# Side-chain substitutions in a minibinder designed against 3-hydroxylacyl-ACP dehydratase

The starting design was an 89-residue helical minibinder modelled against a 3-hydroxylacyl-ACP dehydratase from Desulfobacterales. Nothing was measured experimentally: all structures and binding effects are computational predictions.

Target sequence: MNIEDLLPHRGRMRLIDTILEVDQAHAVTEATVAAQWPLTTAQGASPLVLIELAAQTAGVCFGWQELQKPVDLRDAARGWLVGVKKALFHIDRISFPSCIVTRTQTFLQVEQYKEIVATASLGERTIAEIHLQVLQADQSAFHDPAD

Starting binder sequence: DDEFDRLFERLVEIREKADELLAEFRENGNERAVRIIKILIEIIDDVIEMAKVIKESDGPEKDELLWILQLMVNYMEAFLEEIEKFAKR

The predicted pose of the binder on its target:
Amino acid sequence: MNIEDLLPHRGRMRLIDTILEVDQAHAVTEATVAAQWPLTTAQGASPLVLIELAAQTAGVCFGWQELQKPVDLRDAARGWLVGVKKALFHIDRISFPSCIVTRTQTFLQVEQYKEIVATASLGERTIAEIHLQVLQADQSAFHDPAD
Amino acid sequence: DDEFDRLFERLVEIREKADELLAEFRENGNERAVRIIKILIEIIDDVIEMAKVIKESDGPEKDELLWILQLMVNYMEAFLEEIEKFAKR
């Protein structure tokens, strides 16, 4: 399964190296922090970059869900927005190289709205806990129903 | 400073556009769209509050927080562009 087939937005810098697990509500990814990542200095990366990593990991789950549909039912015009409800960081800076495992779990889903819990780890050490809000738009949601 | 002002102007425009879309979907009776736009507005308002905190912050983390703000503004603009394609005007 190709990572690029699962990510919804073209042109974003891909942080994820490997998809370790994915299903309807859950994704686990692996990524190695590198100097070309955003928010980096000679001393390493800001943990704030983990917000984008969590968002991309959640996007893997959304891409997987879309691939489970027959091709003729897939919504090519789908857009989505990620908000951050809460973010806790347990590390000041992420050194090079560091292999980060990110886990996302859909916690709540009502129509086009989801809340997702994400954790990022270095080995056994949890370094971030992030709660995401996701809002999805598809053509059927915004069509004038009177037509 | 100039970067922040430009981002904040974009954020205000995003908020105004969301209000316009909300009114249009209410007029059209599209209750699902109304619910989605209300959630969008809550997210936008949270980002506006974050922007105000960033403006008053001082220190090395300000540039990193500005990057996050820019990312969120870009996402909100892209999302609104998708919605406008679907909206009837």
């Amino acid at each position: 399964m190709n990572i690029e087939d699962l990510l919804p937005h073209r042109g974003r810098m891909r942080l994820i190296d490997t998809i370790l697990e994915v299903d309807q509500a859950h994704a686990v990814t692996e990524a190695t922090v590198a100097a070309q990542w955003p928010l980096t200095t000679a001393q390493g990366a800001s943990p704030l970059v983990l917000i984008e990593l969590a968002a991309q990991t959640a996007g893997v789950c959304f891409g997987w869900q879309e691939l489970q549909k027959p091709v003729d039912l897939r919504d090519a015009a789908r857009g989505w927005l990620v908000g951050v409800k809460k973010a806790l960081f347990h590390i000041d800076r992420i050194s090079f190289p560091s292999c980060i495992v990110t886990r996302t779990q859909t916690f709540l889903q009502v129509e086009q709205y989801k809340e997702i819990v994400a954790t990022a780890s270095l080995g056994e050490r949890t370094i971030a806990e992030i709660h995401l809000q996701v809002l999805q738009a598809d053509q059927s949601a915004f069509h004038d129903p009177a037509d | 400073d100039d970067e922040f002002d430009r981002l904040f102007e974009r954020l205000v425009e995003i908020r105004e556009k969301a209000d316009e879309l909300l009114a249009e979907f209410r007029e059209n009776g599209n209750e699902r769209a109304v619910r989605i736009i209300k959630i969008l507005i809550e997210i936008i308002d949270d980002v506006i509050e974050m922007a105000k905190v960033i403006k008053e912050s001082d220190g090395p983390e300000k540039d990193e927080l500005l990057w996050i703000l820019q990312l969120m503004v870009n996402y909100m603009e892209a999302f609104l562009e998708e919605i406008e394609k679907f909206a009837k005007r």

Binder helices 2 and 3 formed most of the interface, lying across target strand residues that included W80, L81, V84, Y113 and L135. At one end, side chains from all three binder helices surrounded target F142. At the other, the early turns of helix 3 met target P38, L39, S46, L48 and R93. Each mutant carried one substitution and was compared with the reference, meaning the best design up to that point, initially the starting design.

## 1. I83L

Binder I83, in helix 3, packed against target F142. Its replacement by leucine was predicted to be tolerated, and the reference was unchanged. L83 reached the same ring, while binder I37 lost touch with it. The two isomers probably offered F142 a similar nonpolar surface despite their different branching.

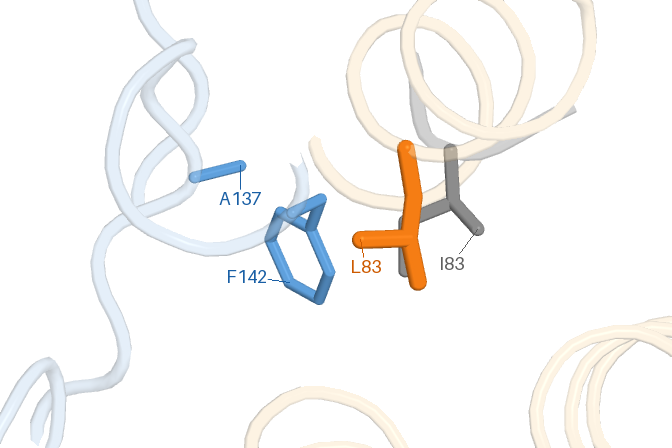
Close-up of I83L beside target A137 and F142, with the old side chain in gray, the new one in orange and target residues in blue. In every panel, a dashed line is a polar contact in that particular model; the description keeps to bonds found in a majority of the models.

## 2. I37T

Binder I37 approached target F142 from helix 2. Threonine, smaller and more polar, was predicted to be tolerated here, but was not carried forward. T37 made no lasting contact with the target. With several other binder side chains around F142, the contribution of I37 was apparently dispensable.

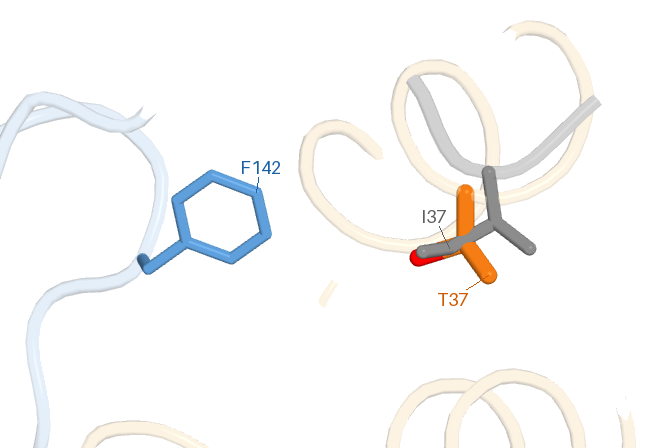
Close-up of I37T with target F142.

## 3. E64F

Binder E64, early in helix 3, packed against target L39 and S46, hydrogen-bonded to S46 and formed a salt bridge with target R93. Substitution with phenylalanine was predicted to be severely damaging and was discarded. The mutant could not be placed reliably on the target, so its contacts could not be assessed. A phenyl ring can supply neither polar interaction, which probably contributed, and its bulk may have been an added burden.

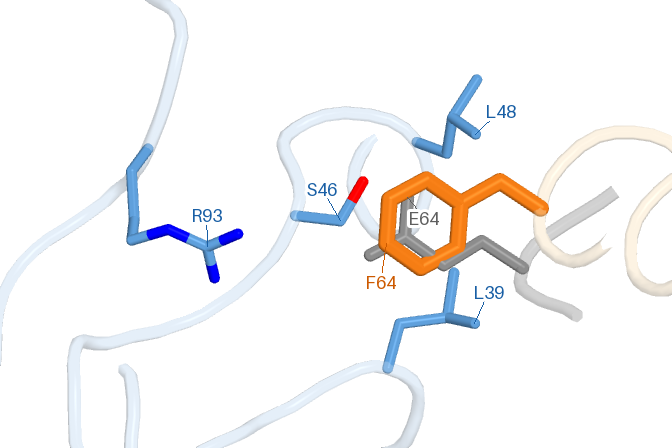
Close-up of E64F with target L39, S46, L48 and R93.

## 4. A33M

The methyl group of binder A33, in helix 2, rested on target F142. The much longer methionine was predicted to be tolerated, leaving the reference in place. M33 also packed on F142, while binder I37 no longer did. The flexible side chain may simply have exchanged one nonpolar contact for another.

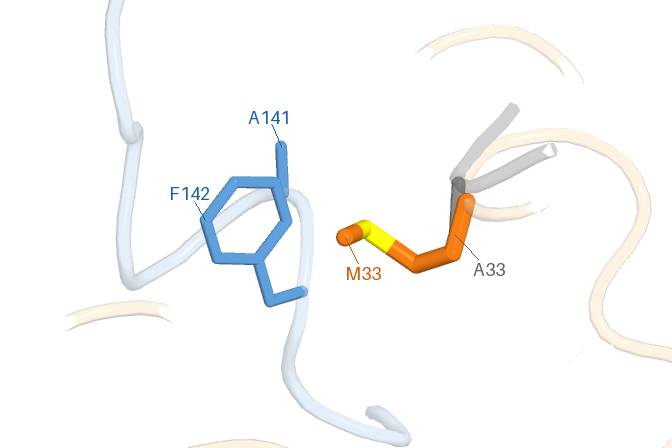
Close-up of A33M with target A141 and F142.

## 5. K38E

Binder K38, in helix 2, had no persistent contact with the target. Reversing its charge was predicted to be neutral, and the substitution was not retained. E38 likewise stayed clear of the target, suggesting that this position lay too far from the interface for its charge to matter much.

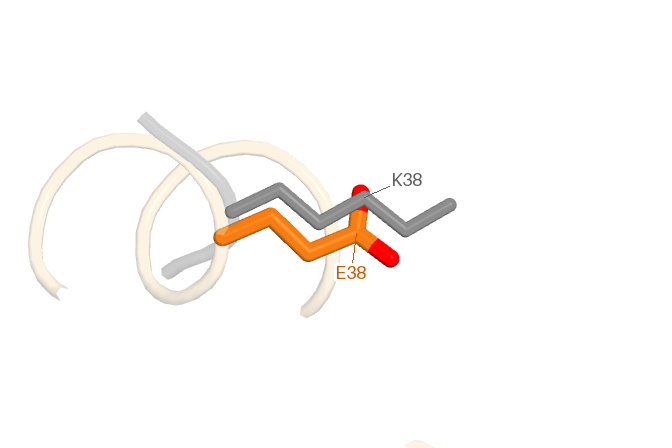
Close-up of K38E, with no target residue near enough to be drawn.

## 6. W67Y

Binder W67, in helix 3, lay against the target loop residues P38 and L39. Tyrosine was predicted to be tolerated in its place, without displacing the reference. Y67 kept both contacts and also packed against and hydrogen-bonded to target E52. Binder Y75, however, lost its own hydrogen bond to E52, so the bond in effect changed donors, which may explain the absence of a net gain.

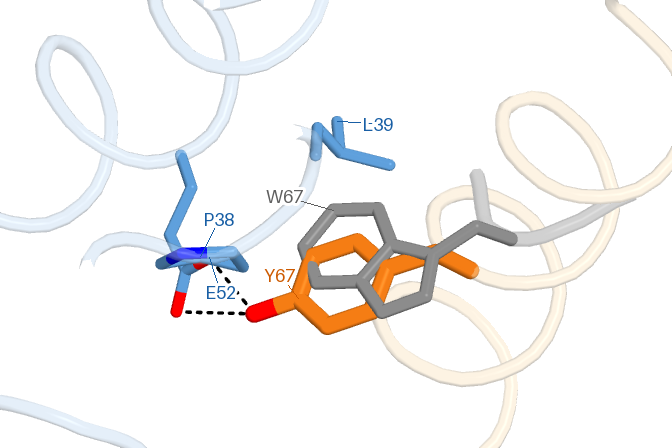
Close-up of W67Y with target P38, L39 and E52.

## 7. I36T

Binder I36, in helix 2, packed against target Q112, L135 and F142. The change to threonine was predicted to be advantageous, and this mutant became the reference.

T36 touched the same residues, with no hydrogen bond to the target evident, but the surrounding contacts shifted. Binder L40 now packed on target V82 and L135, and binder R32 on target Q112. Binder I37, I39 and I43 lost their contacts with target F142, L135 and L81, respectively. Threonine keeps the β-branch of isoleucine in a smaller volume, which may have let helix 2 settle more favorably against the target strands.

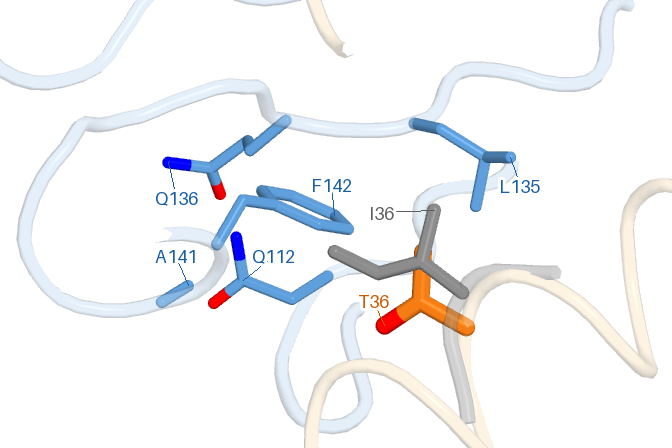
Close-up of I36T with target Q112, L135, Q136, A141 and F142.

## 8. N28Y

In the new reference, binder N28, in helix 1, hydrogen-bonded to D144 in the target's C-terminal tail. Predicted binding was essentially unchanged with tyrosine, which was not adopted. Y28 packed against D144 without the hydrogen bond, and binder I37 regained contact with target F142. A peripheral hydrogen bond competes with water and may have been worth no more than the packing that replaced it.

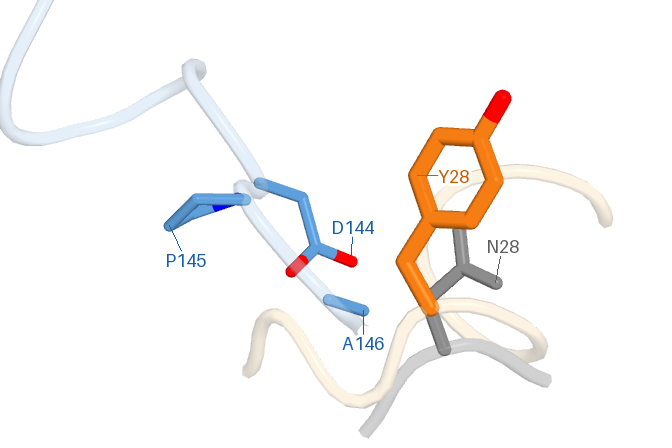
Close-up of N28Y with target D144, P145 and A146.

## 9. F79I

Binder F79, in helix 3, spanned target W80, V82, L135 and A137. Exchanging it for isoleucine was predicted to be damaging, so phenylalanine stayed. I79 retained only the contacts with W80 and L135, and binder M72 lost contact with target V84, among other shifts. The shorter, branched side chain probably fitted this largely nonpolar patch less well than the flat ring.

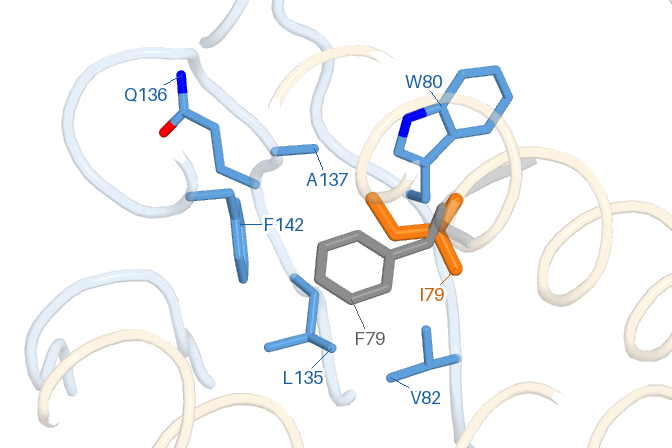
Close-up of F79I with target W80, V82, L135, Q136, A137 and F142.

## 10. F79W

Binder F79, with its contacts to target W80, V82, L135 and A137, was next enlarged to tryptophan. This substitution was predicted to be damaging and was dropped.

W79 packed on target W80, L81, L135, Q136, A137 and F142 and hydrogen-bonded to the L135 backbone, so its own contacts did not explain the outcome. However, neither it nor binder L40 now reached target V82, and the helix 2 contacts partly reverted to their starting pattern. Taken with F79I, this suggested that the site depended on shape, with phenylalanine fitting better than either a smaller or a larger side chain.

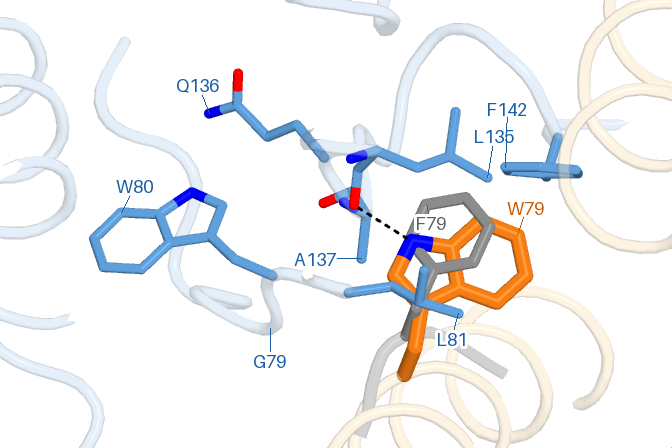
Close-up of F79W with target G79, W80, L81, L135, Q136, A137 and F142.

## 11. F25W

Binder F25 contacted target F142 from helix 1. Here tryptophan was predicted to be tolerated, and the reference stood. W25 preserved the contact, and a salt bridge appeared elsewhere, between binder E81 and target R10, without evident benefit. This side of F142 seemed to have room for either aromatic ring.

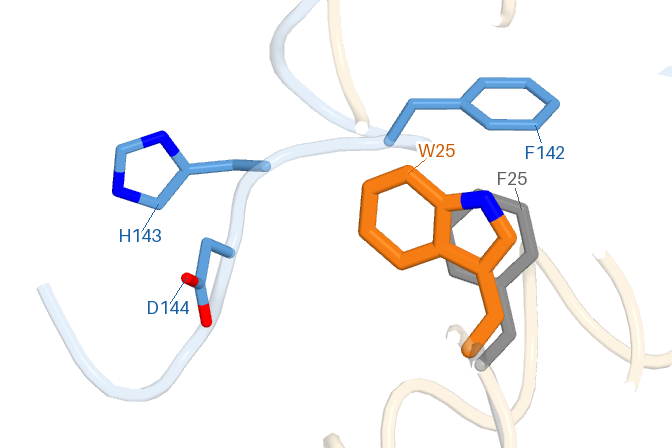
Close-up of F25W with target F142, H143 and D144.

## 12. R89L

The binder's C-terminal residue, R89, only grazed target H143 and D147. Replacing it with leucine was predicted to be neutral and was not taken further. L89 formed no stable target contact, although binder E82 gained one with target A137. A fleeting encounter between two chain ends had probably contributed little, despite the opposite charges of arginine and aspartate.

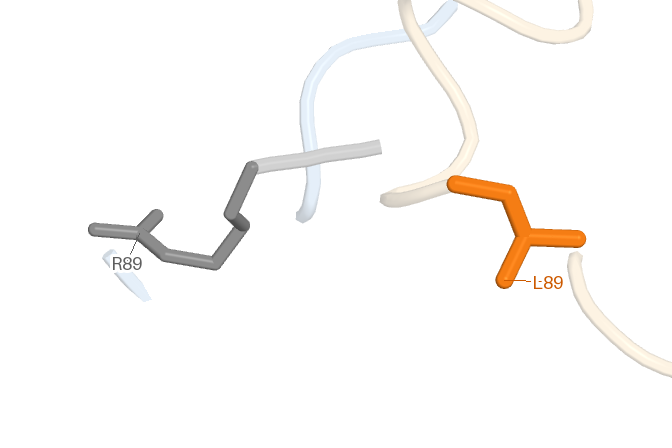
Close-up of R89L, with the old binder superimposed on the new pose and no target residue near enough to be drawn.

## 13. Y75H

Binder Y75, in helix 3, hydrogen-bonded to target E52 and packed against target L81 and V82. Histidine at this position was predicted to be advantageous. The mutant, which also carried I36T, became the reference.

H75 gave up the E52 bond and the V82 contact, but packed on target W80 and L81 and hydrogen-bonded to the L81 backbone. Further along the helix, binder E64 and L65 gained packing against target S46 and L48, respectively. In helix 2, binder R32 shifted from target Q112 to E111, and binder T36 also left Q112. The compact imidazole may have been favored because it could satisfy a backbone polar group on the strand while still packing against the neighboring side chains.

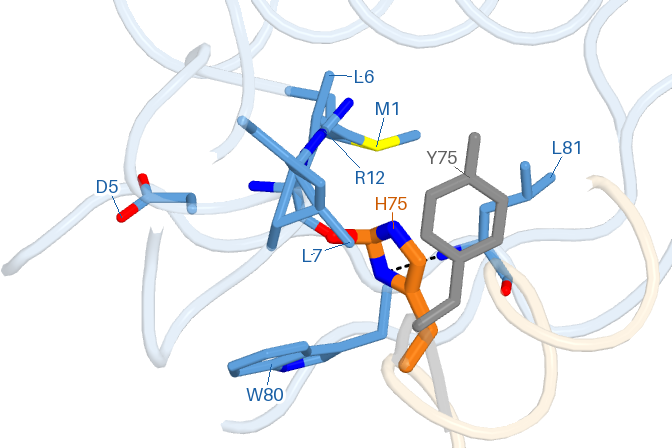
Close-up of Y75H with target M1, D5, L6, L7, R12, W80 and L81.

## 14. I43V

Binder I43, in helix 2, now packed against the target strand residues V82 and Q133. Shortening it to valine was predicted to be tolerated, and the reference was kept. V43 reached both residues, so the extra carbon of isoleucine seemed unnecessary. Elsewhere, binder R35 and I39 gained packing on target E111 and V110, respectively, while binder F86 lost contact with target A137 and D138.

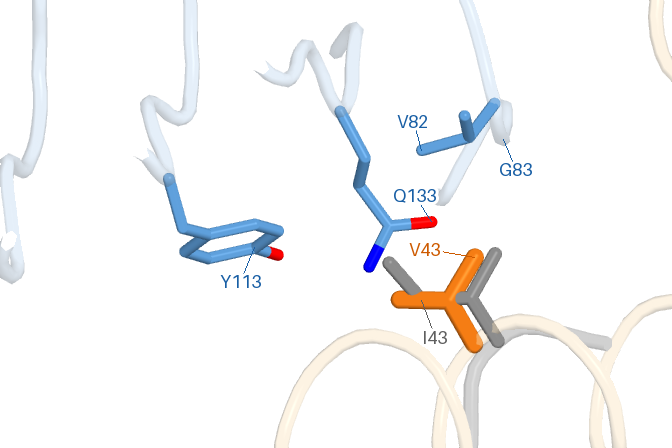
Close-up of I43V with target V82, G83, Y113 and Q133.

## 15. N74H

Binder N74, in helix 3, touched H9 in a loop near the target's N-terminus. The mutant with histidine was predicted to bind about as well as the reference and was set aside. H74 had no consistent target contact, while binder F79 and I83 picked up target Q136 and A137, respectively. The H9 contact was probably minor, or its loss was offset by these gains.

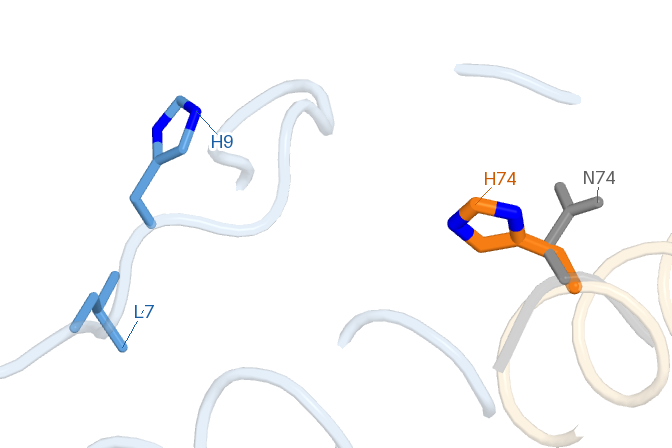
Close-up of N74H with target L7 and H9.

## 16. E64T

Binder E64 still packed on target L39 and S46, with its hydrogen bond to S46 and salt bridge to target R93 intact. A threonine substitution was predicted to be damaging, and glutamate was retained. T64 packed on target L39 and L48 but made neither polar interaction, and binder L65 lost contact with L48. Since both a small polar residue and a large aromatic one fared worse, the likeliest requirement was the charge and reach of glutamate.

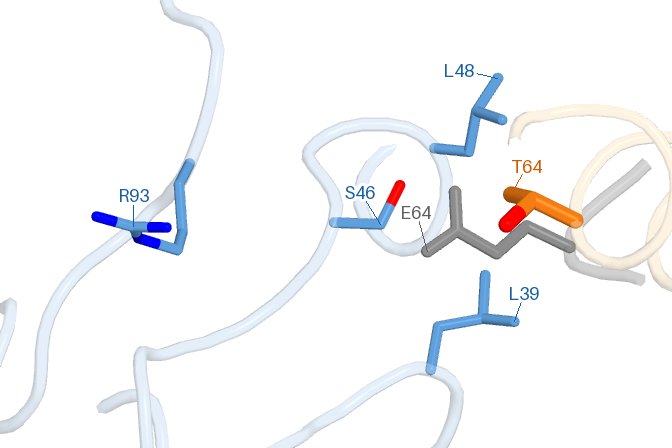
Close-up of E64T with target L39, S46, L48 and R93.

## 17. A33G

Binder A33, still resting on target F142, was reduced to glycine. Removal of the methyl group was predicted to be tolerated and was not carried forward. G33 made only marginal contact with F142, which binder F79 also ceased to touch, while binder L71 gained contact with target E52. With glycine, alanine and methionine performing alike, side-chain size at this position appeared to matter little.

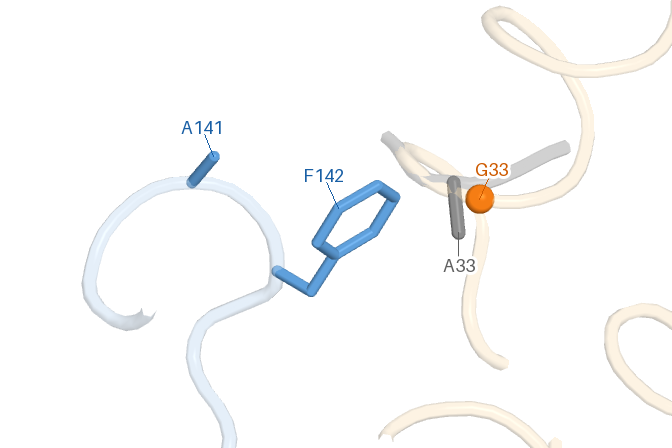
Close-up of A33G with target A141 and F142.

## Final design

The best design overall carried I36T and Y75H. It was predicted to be a large improvement on the starting design, and its interface was modelled with confidence.

Final binder sequence: DDEFDRLFERLVEIREKADELLAEFRENGNERAVRTIKILIEIIDDVIEMAKVIKESDGPEKDELLWILQLMVNHMEAFLEEIEKFAKR

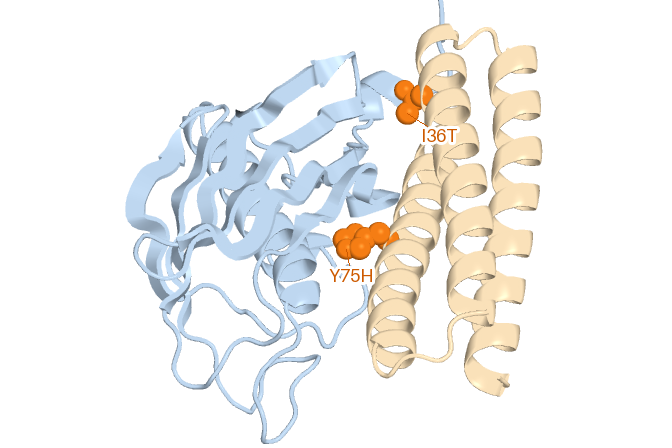
The whole final complex, with the target in pale blue, the binder in pale orange and the side chains that differ from the start as orange spheres.

## What the predictions favored at this target

Binder positions 64, 75 and 79 in helix 3 and position 36 in helix 2 mattered most. The predictions favored glutamate at 64, reaching target S46 and R93, and phenylalanine at 79, fitted against target W80, L135 and A137. At 75 they preferred histidine, bonded to the target L81 backbone, over tyrosine. At 36 they preferred threonine over isoleucine, alongside packing of binder L40 on target V82 and L135.

Target F142 remained surrounded by largely nonpolar side chains, but individual substitutions at binder positions 25, 33, 37 and 83 were tolerated. Either aromatic residue served at binder position 67, as did either branched residue at 43, and the peripheral positions 28, 38, 74 and 89 were insensitive to the changes tried. Other contacts, such as the salt bridge from binder R35 to target E111, were not tested by substitution.

The predictions argued against removing the carboxylate at binder position 64 and against shrinking or enlarging the ring at 79. They also gave little reason to add bulk for the sake of contacts: both advantageous substitutions made a side chain smaller, and none of the enlargements improved predicted binding.